# Editing a nanobody against a DUF7683 domain-containing protein

The target is a DUF7683 domain-containing protein from an Alphaproteobacteria bacterium.

Target sequence: MVEIERYIAVFNRDGFGDEFLVQELPLPDIPLLELQKLFSIAGDNPMYDCYPITIANVSFFKKWVDQEFNFERYEYFLECSAKS

Starting nanobody, numbered sequentially along the chain: QVQLVESGGGLVQPGGSLRLSCAASGSGRRMRTPGWYRQAPGEQRESVASMSPGGTEIYADSVKGRFTISRDNAKNTVALQMNSLKPEDTAVYYCHAKVKVGPYLSDYWGQGTQVTVSS

The predicted pose of the binder on its target:
């Protein structure tokens, strides 16, 4: 497995500013099994891709970040990057 | 596999307008630091318009005031609005972006779209 860091990528929706990537909110090490269950992902998938955070699943992420979510203004994605 | 696909090129008279569009085909992955480049025959590829990591728009001096880069986050596309076109704008225009593929951020280029400005 590749060593990774997970974070929430925050993008402006159209019409809400000049930036498209507003910020990246670091996440602690969340057990992979919990993320797989949340997104209905198979147990052999390490979840290296980008996954949308929406009203339907945001309550899970509020347990891990102290962040106000504004889905009218922003889109949010669970992402990761390889540690260098 | 991620591929950037340009559209909107063509033949136009001087003073006319064209709108180029670029989409990431495949997984709907977000284009980061998107930009437009062009190459005329016998010349080096040059930057035309780009967005910095912070979203700042950067334009070549030869196109300032005439070209506008923009993005549509819902469609995951980036566009170049080209107004007041001149014969010297004739070139193949390429889309470029960094795209995350798995845990890596990689450079991708489109195959290009021809823009010809001629009477």
């Amino acid at each position: 497995m590749v060593e990774i860091e997970r974070y929430i990528a925050v993008f402006n929706r159209d019409g809400f500013g000049d930036e498209f990537l507003v910020q990246e909110l670091p996440l602690p090490d969340i057990p992979l099994l919990e993320l797989q269950k949340l997104f209905s992902i198979a147990g052999d998938n390490p979840m290296y891709d980008c996954y949308p955070i929406t009203i339907a699943n945001v309550s899970f992420f509020k347990k891990w970040v102290d962040q106000e979510f504004n889905f009218e203004r922003y889109e949010y994605f669970l992402e990761c990057s390889a540690k260098s | 596999q991620v591929q950037l696909v340009e559209s909107g090129g063509g033949l136009v008279q001087p003073g006319g307008s064209l709108r180029l569009s670029c989409a990431a085909s495949g997984s709907g992955r977000r284009m980061r630091t998107p930009g437009w480049y062009r190459q005329a025959p016998g010349e080096q590829r040059e930057s035309v318009a780009s967005m910095s990591p912070g979203g700042t728009e950067i334009y070549a001096d030869s196109v300032k005031g005439r070209f506008t880069i923009s993005r549509d986050n819902a469609k995951n596309t980036v566009a170049l609005q080209m107004n007041s076109l001149k014969p010297e704008d004739t070139a193949v225009y390429y889309c470029h972006a960094k795209v995350k593929v798995g845990p890596y951020l990689s450079d991708y280029w489109g195959q290009g779209t021809q823009v010809t400005v001629s009477s």

Every structure here is a computed model, and every binding outcome is a prediction rather than a measurement.

## Gly54Asn and Gly102Arg

The first candidate combines Gly54Asn in the binder's CDR2 loop with Gly102Arg in CDR3, and is a poorer predicted binder than the start. Gly54 originally grazes target Glu19, while Gly102 brushes target Tyr48, Asp49 and Cys80. With both replaced, the nanobody cannot be placed reliably, so the start remains the working design.

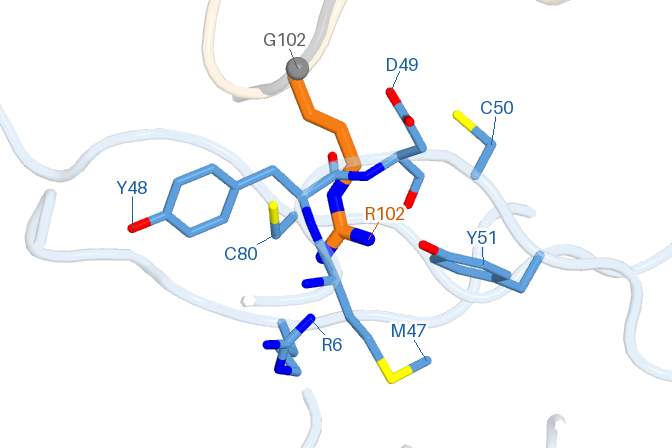
Gly102Arg overlaid on the earlier pose near target Tyr48, Asp49 and Cys80, with the old residue gray, the new orange and the target blue. Dashes in these pictures mark polar contacts in a single prediction; some don't hold up in repeat predictions, and the text doesn't count them.

## Pro53Leu and Tyr104Ile

Pro53Leu in CDR2 and Tyr104Ile in CDR3 together give a poorer predicted binder. The proline lightly touches target Leu21, and the tyrosine rests against target Ala82. No dependable pose emerges to show which replacement is responsible.

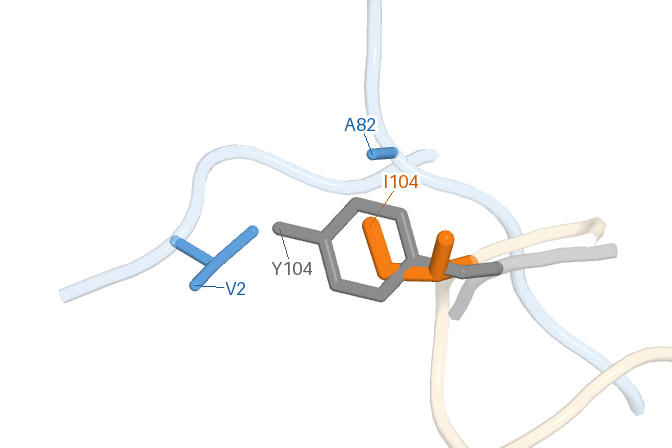
Tyr104Ile beside target Val2 and Ala82.

## Pro53Ala and Pro103Ile

With Pro53Ala and Pro103Ile, the candidate is a far better predicted binder and becomes the working design. In CDR3, Ile103 keeps proline's contacts with target Tyr48, Ser81 and Ala82, including the backbone hydrogen bond to Ala82, and also reaches Cys80. Ala53 only grazes target Val22.

The pose shifts, and in CDR1, Ser27 and Gly28 gain hydrogen bonds to target Glu19. Binder Arg29 takes over target Phe11 from Arg30, which also loses its salt bridge to target Glu75. Fuller nonpolar packing and release from proline's rigidity may both help, but neither edit is isolated.

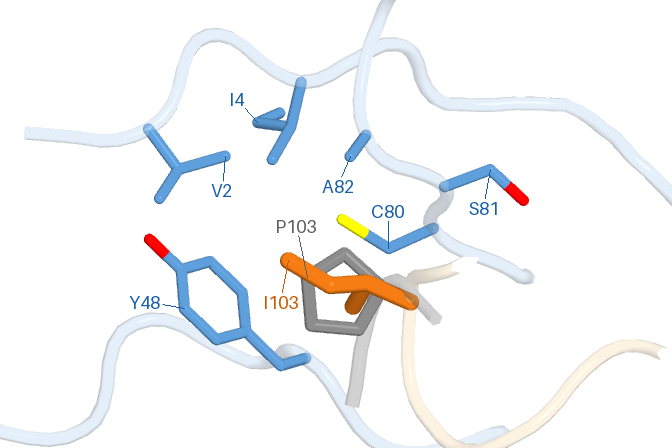
Pro103Ile among target Tyr48, Cys80, Ser81 and Ala82.

## Gly54Ala

Gly54Ala alone makes a far poorer predicted binder. In the working design, Gly54 forms a backbone-to-backbone hydrogen bond with Val22 on a target strand. One added methyl group leaves the pose uncertain, suggesting that this pairing needs glycine's small size or unusual backbone freedom.

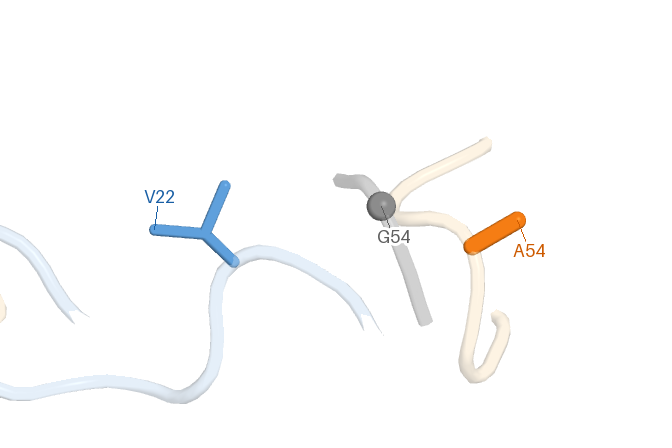
Gly54Ala overlaid on the earlier pose beside target Val22.

## Gly28Lys and Gly54Phe

Pairing Gly28Lys with Gly54Phe yields a much poorer predicted binder. The glycines hydrogen-bond through their backbones to target Glu19 and Val22, respectively, and the candidate has no convincing placement. Losing Gly54 could suffice, so the lysine's effect is unknown.

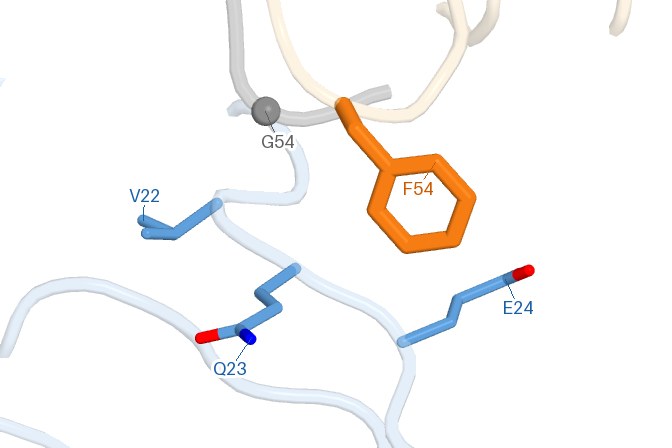
Gly54Phe overlaid on the earlier pose near target Val22, Gln23 and Glu24.

## Ser52Gly

The CDR2 edit Ser52Gly produces a far poorer predicted binder. Neither residue contacts the target consistently. Elsewhere, however, binder Ser27 and Arg29 lose contacts with target Glu19, and framework Arg71 loses its hydrogen bond to the backbone of target Leu21. Serine may support a loop shape that the more flexible glycine cannot hold.

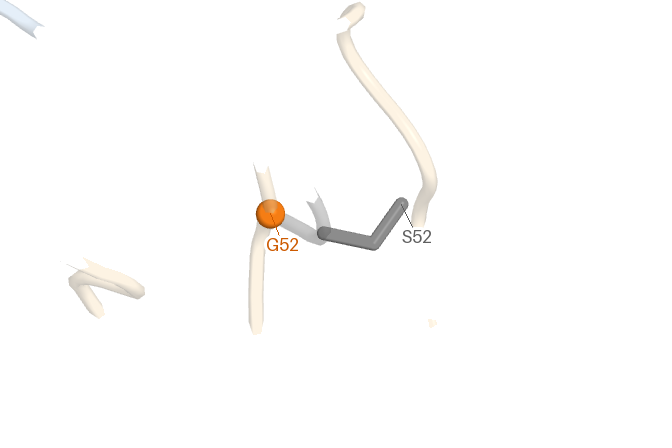
Ser52Gly, with no target residue close enough to draw.

## Gly28Asn and Gly54Ile

A candidate carrying Gly28Asn and Gly54Ile is a far poorer predicted binder. The glycines that bond to target Glu19 and Val22 are again replaced, and no reliable complex results. Branched isoleucine is plausibly a bad fit where even alanine is disfavored, although the edits cannot be separated.

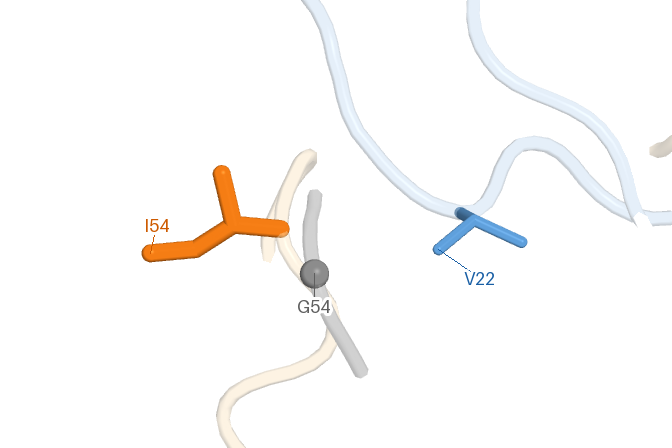
Gly54Ile overlaid on the earlier pose beside target Val22.

## Arg29Val

Arg29Val in CDR1 leaves a much poorer predicted binder. Arginine lies against target Phe11 and Glu19, hydrogen-bonds to the backbone of Asn12 and forms a salt bridge with Glu75. The valine candidate has no settled pose, probably because it lacks both the reach and the charge for these contacts.

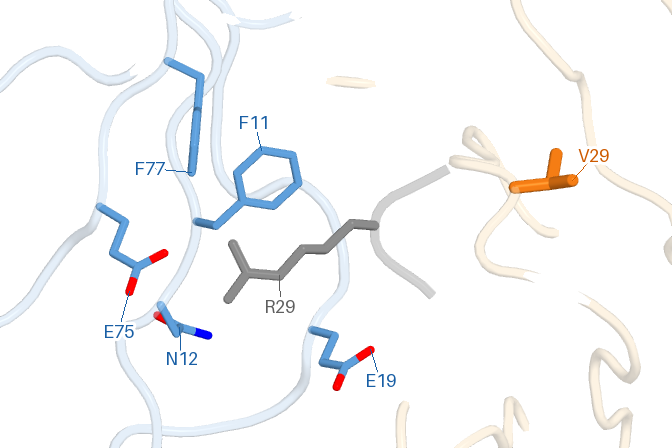
Arg29Val overlaid on the earlier pose near target Phe11, Asn12, Glu19 and Glu75.

## Ser27Tyr and Arg29His

Together, Ser27Tyr and Arg29His make a far poorer predicted binder. They replace the serine that hydrogen-bonds to target Glu19 and the arginine that pairs with target Glu75, and the pose becomes doubtful. Histidine, shorter and mostly neutral, is an unlikely substitute for arginine, though the bulky tyrosine may contribute.

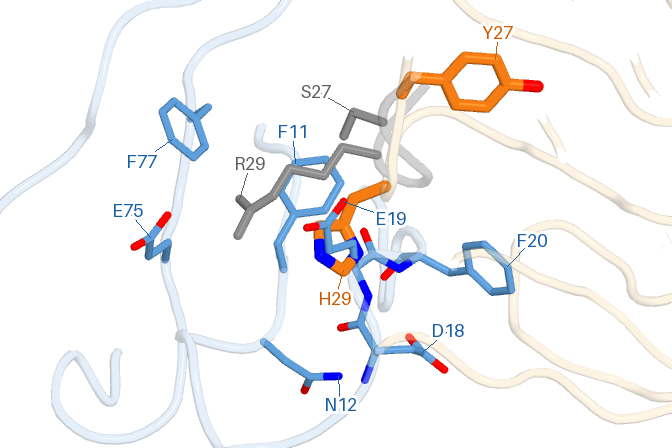
Ser27Tyr and Arg29His overlaid on the earlier pose near target Phe11, Glu19 and Glu75.

## Arg32Val and Ile103Phe

Arg32Val with Ile103Phe is a much poorer predicted binder. Arg32 in CDR1 touches target Leu21 and forms salt bridges with Glu24 and Glu79, while Ile103 fits against target Tyr48 and Cys80 through Ala82. The candidate cannot be positioned with confidence. Lost charge pairing, crowding by the ring, or both could explain this.

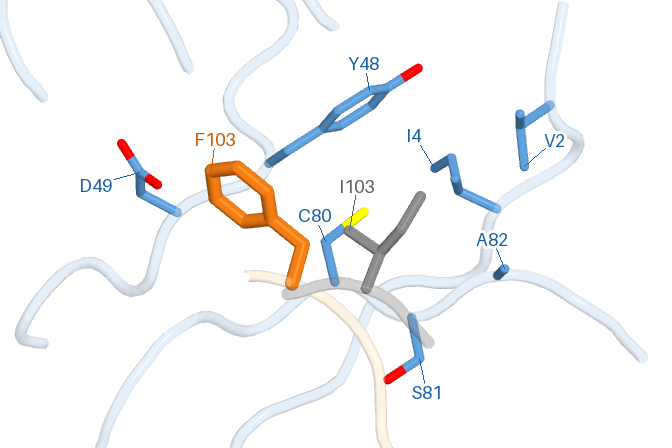
Ile103Phe overlaid on the earlier pose among target Tyr48, Cys80, Ser81 and Ala82.

## Pro34Ile

Pro34Ile in CDR1 gives a better predicted binder and is carried forward. Proline has no lasting target contact, whereas isoleucine reaches target Phe20, and binder Ala53 now settles against target Leu21. The added nonpolar packing appears to outweigh the loss of hydrogen bonds from framework Arg71 and Asn76 to the target backbone.

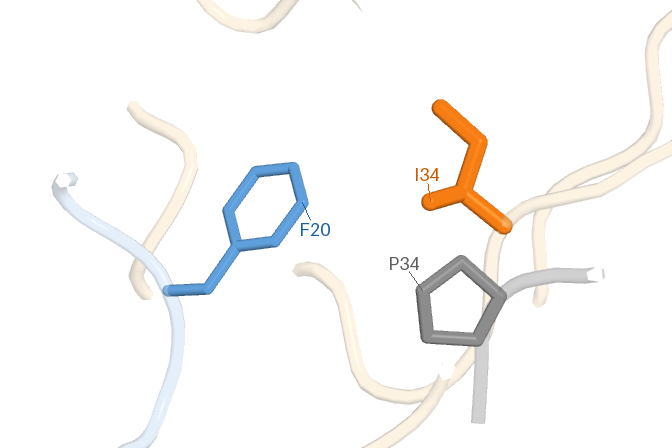
Pro34Ile beside target Phe20.

## Arg29Asn

Against the updated working design, Arg29Asn is a far poorer predicted binder. Arginine's contacts with target Phe11, Asn12, Glu19 and Glu75 give way to an unresolved pose. Asparagine can donate hydrogen bonds but is short and neutral, so polarity alone seems insufficient.

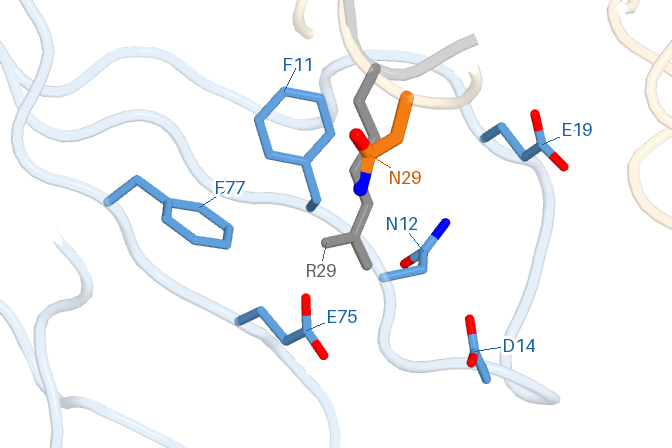
Arg29Asn with target Phe11, Asn12, Glu19 and Glu75.

## Arg29Lys and Gly54Tyr

Combining Arg29Lys and Gly54Tyr results in a far poorer predicted binder. Lysine retains the contact with target Phe11 and the Glu75 salt bridge, and its backbone bonds to Glu19, but the Asn12 hydrogen bond disappears. Tyr54 leans on target Gln23 and Glu24, replacing glycine's backbone bonds to Leu21 and Val22. That loss may dominate, so lysine cannot be judged separately.

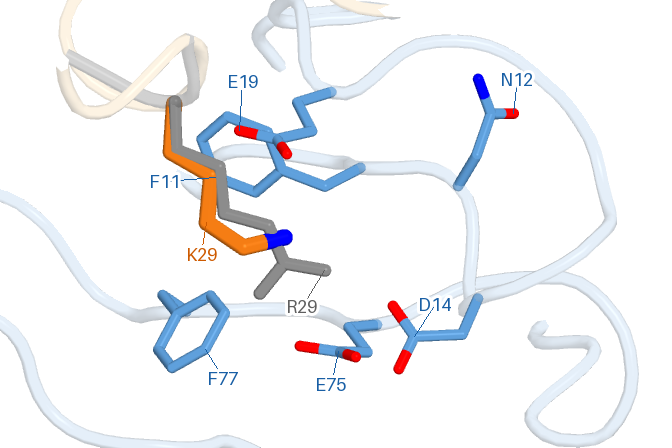
Arg29Lys with target Phe11, Asn12, Glu19 and Glu75.

## Arg29Gln

By itself, Arg29Gln makes a much poorer predicted binder. The nanobody adopts a different pose, in which glutamine touches target Phe20 and hydrogen-bonds to the backbone of Leu21. It keeps none of arginine's partners, which suggests that a positive charge near target Glu75 helps position the loop.

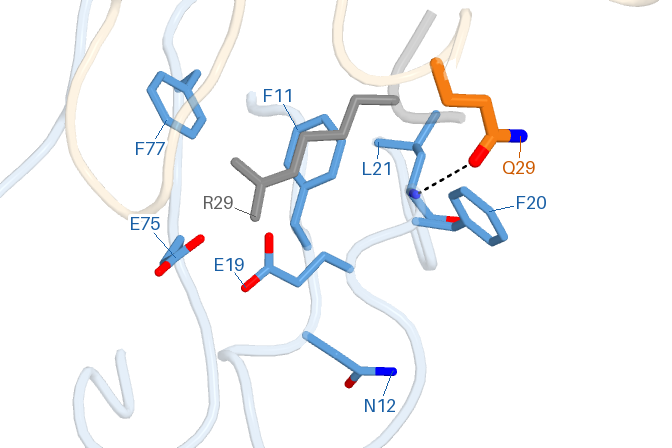
Arg29Gln with target Phe11, Phe20, Leu21 and Glu75.

## Met31Leu and Ile103Ala

The candidate with Met31Leu and Ile103Ala is a far poorer predicted binder. Leu31 in CDR1 loses methionine's contact with target Phe20. Ala103 keeps the backbone bond to target Ala82 but none of isoleucine's packing. As the pose shifts, binder Gly28, Arg29 and Arg32 lose polar links to target Glu19, Asn12 and Glu24, respectively. Thinner packing at either site could be the cause.

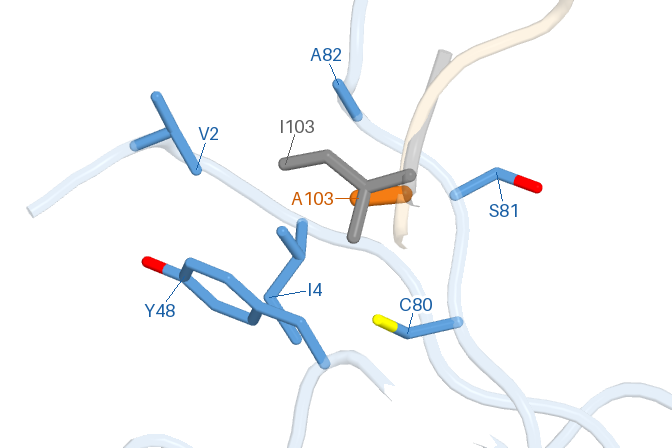
Ile103Ala with target Tyr48, Cys80, Ser81 and Ala82.

## Gly28Val and Leu105Tyr

Gly28Val and Leu105Tyr yield a better predicted binder, and both join the working design. Val28 trades glycine's hydrogen bond to target Glu19 for packing against Glu19 and Phe20. In CDR3, Tyr105 rests on target Ser81 and hydrogen-bonds to it, where leucine makes no consistent contact.

Binder Arg30 also gains a salt bridge to target Glu79, Ala53 reaches target Gln23, and Arg71 recovers its bond to target Leu21. Both edits extend the interface, so either may account for the gain.

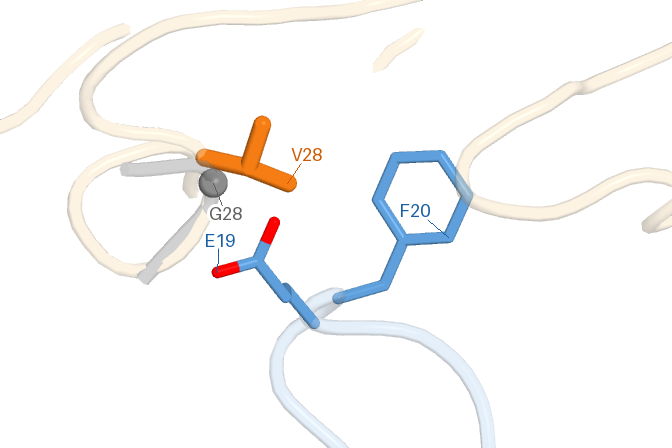
Gly28Val beside target Glu19 and Phe20.

## Ala53Tyr and Ile103Tyr

Introducing Ala53Tyr and Ile103Tyr gives a far poorer predicted binder. Tyr53 spreads along target Leu21 through Glu24 and hydrogen-bonds to Glu24. Tyr103, however, leaves isoleucine's site, including the Ala82 backbone bond, for target Pro52 and Phe77.

In the shifted pose, binder Arg30 replaces Arg29 on target Phe11 and gives up target Glu79, while Val28 loses target Phe20. One or both rings may be too large for the earlier arrangement.

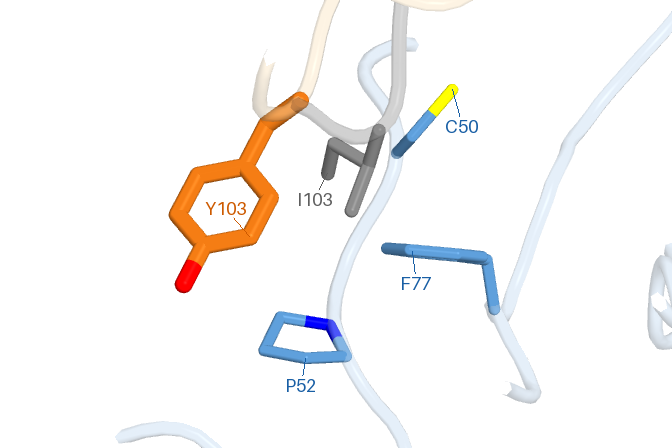
Ile103Tyr near target Cys50, Pro52 and Phe77, with the old binder overlaid on the new pose.

## The resulting design

The best design carries Gly28Val, Pro34Ile, Pro53Ala, Pro103Ile and Leu105Tyr. It is a far better predicted binder than the start, with a confidently modelled interface.

Final sequence: QVQLVESGGGLVQPGGSLRLSCAASGSVRRMRTIGWYRQAPGEQRESVASMSAGGTEIYADSVKGRFTISRDNAKNTVALQMNSLKPEDTAVYYCHAKVKVGIYYSDYWGQGTQVTVSS

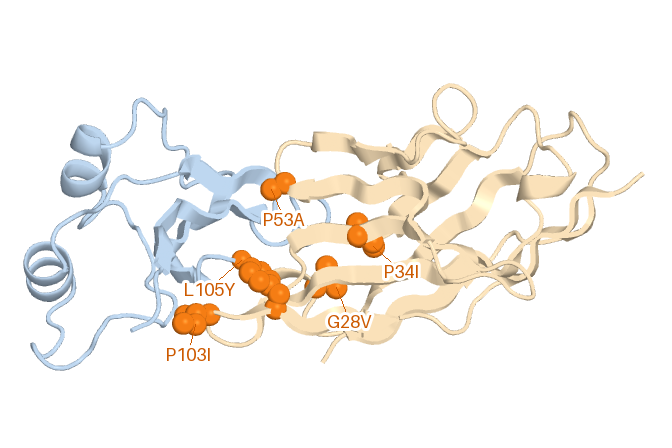
The final complex, with the target pale blue, the binder pale orange and side chains that differ from the start as orange spheres.

## What this target wants from a binder

The predictions favor nonpolar side chains around target Phe20, supplied by binder Val28, Met31 and Ile34 with framework Ala24 and Val78. They also favor long, positive side chains facing the target's acids: Arg29 for Glu75, Arg32 for Glu24 and Glu79, Arg30 for Glu79, and Arg71 for Asp18. Of these, only Arg29 is tested in isolation.

In CDR2, the favored combination is Ser52, a small Ala53, and Gly54 for backbone pairing with target Val22. In CDR3, it is aliphatic Ile103 against target Tyr48 and Cys80 through Ala82, with binder Lys100 and Tyr105 hydrogen-bonding to target Ser81.

The predictions argue against any side chain at binder position 54, glycine at 52 and neutral residues at 29. Aromatic or very small residues at 103 also look unfavorable, though that evidence comes only from paired edits.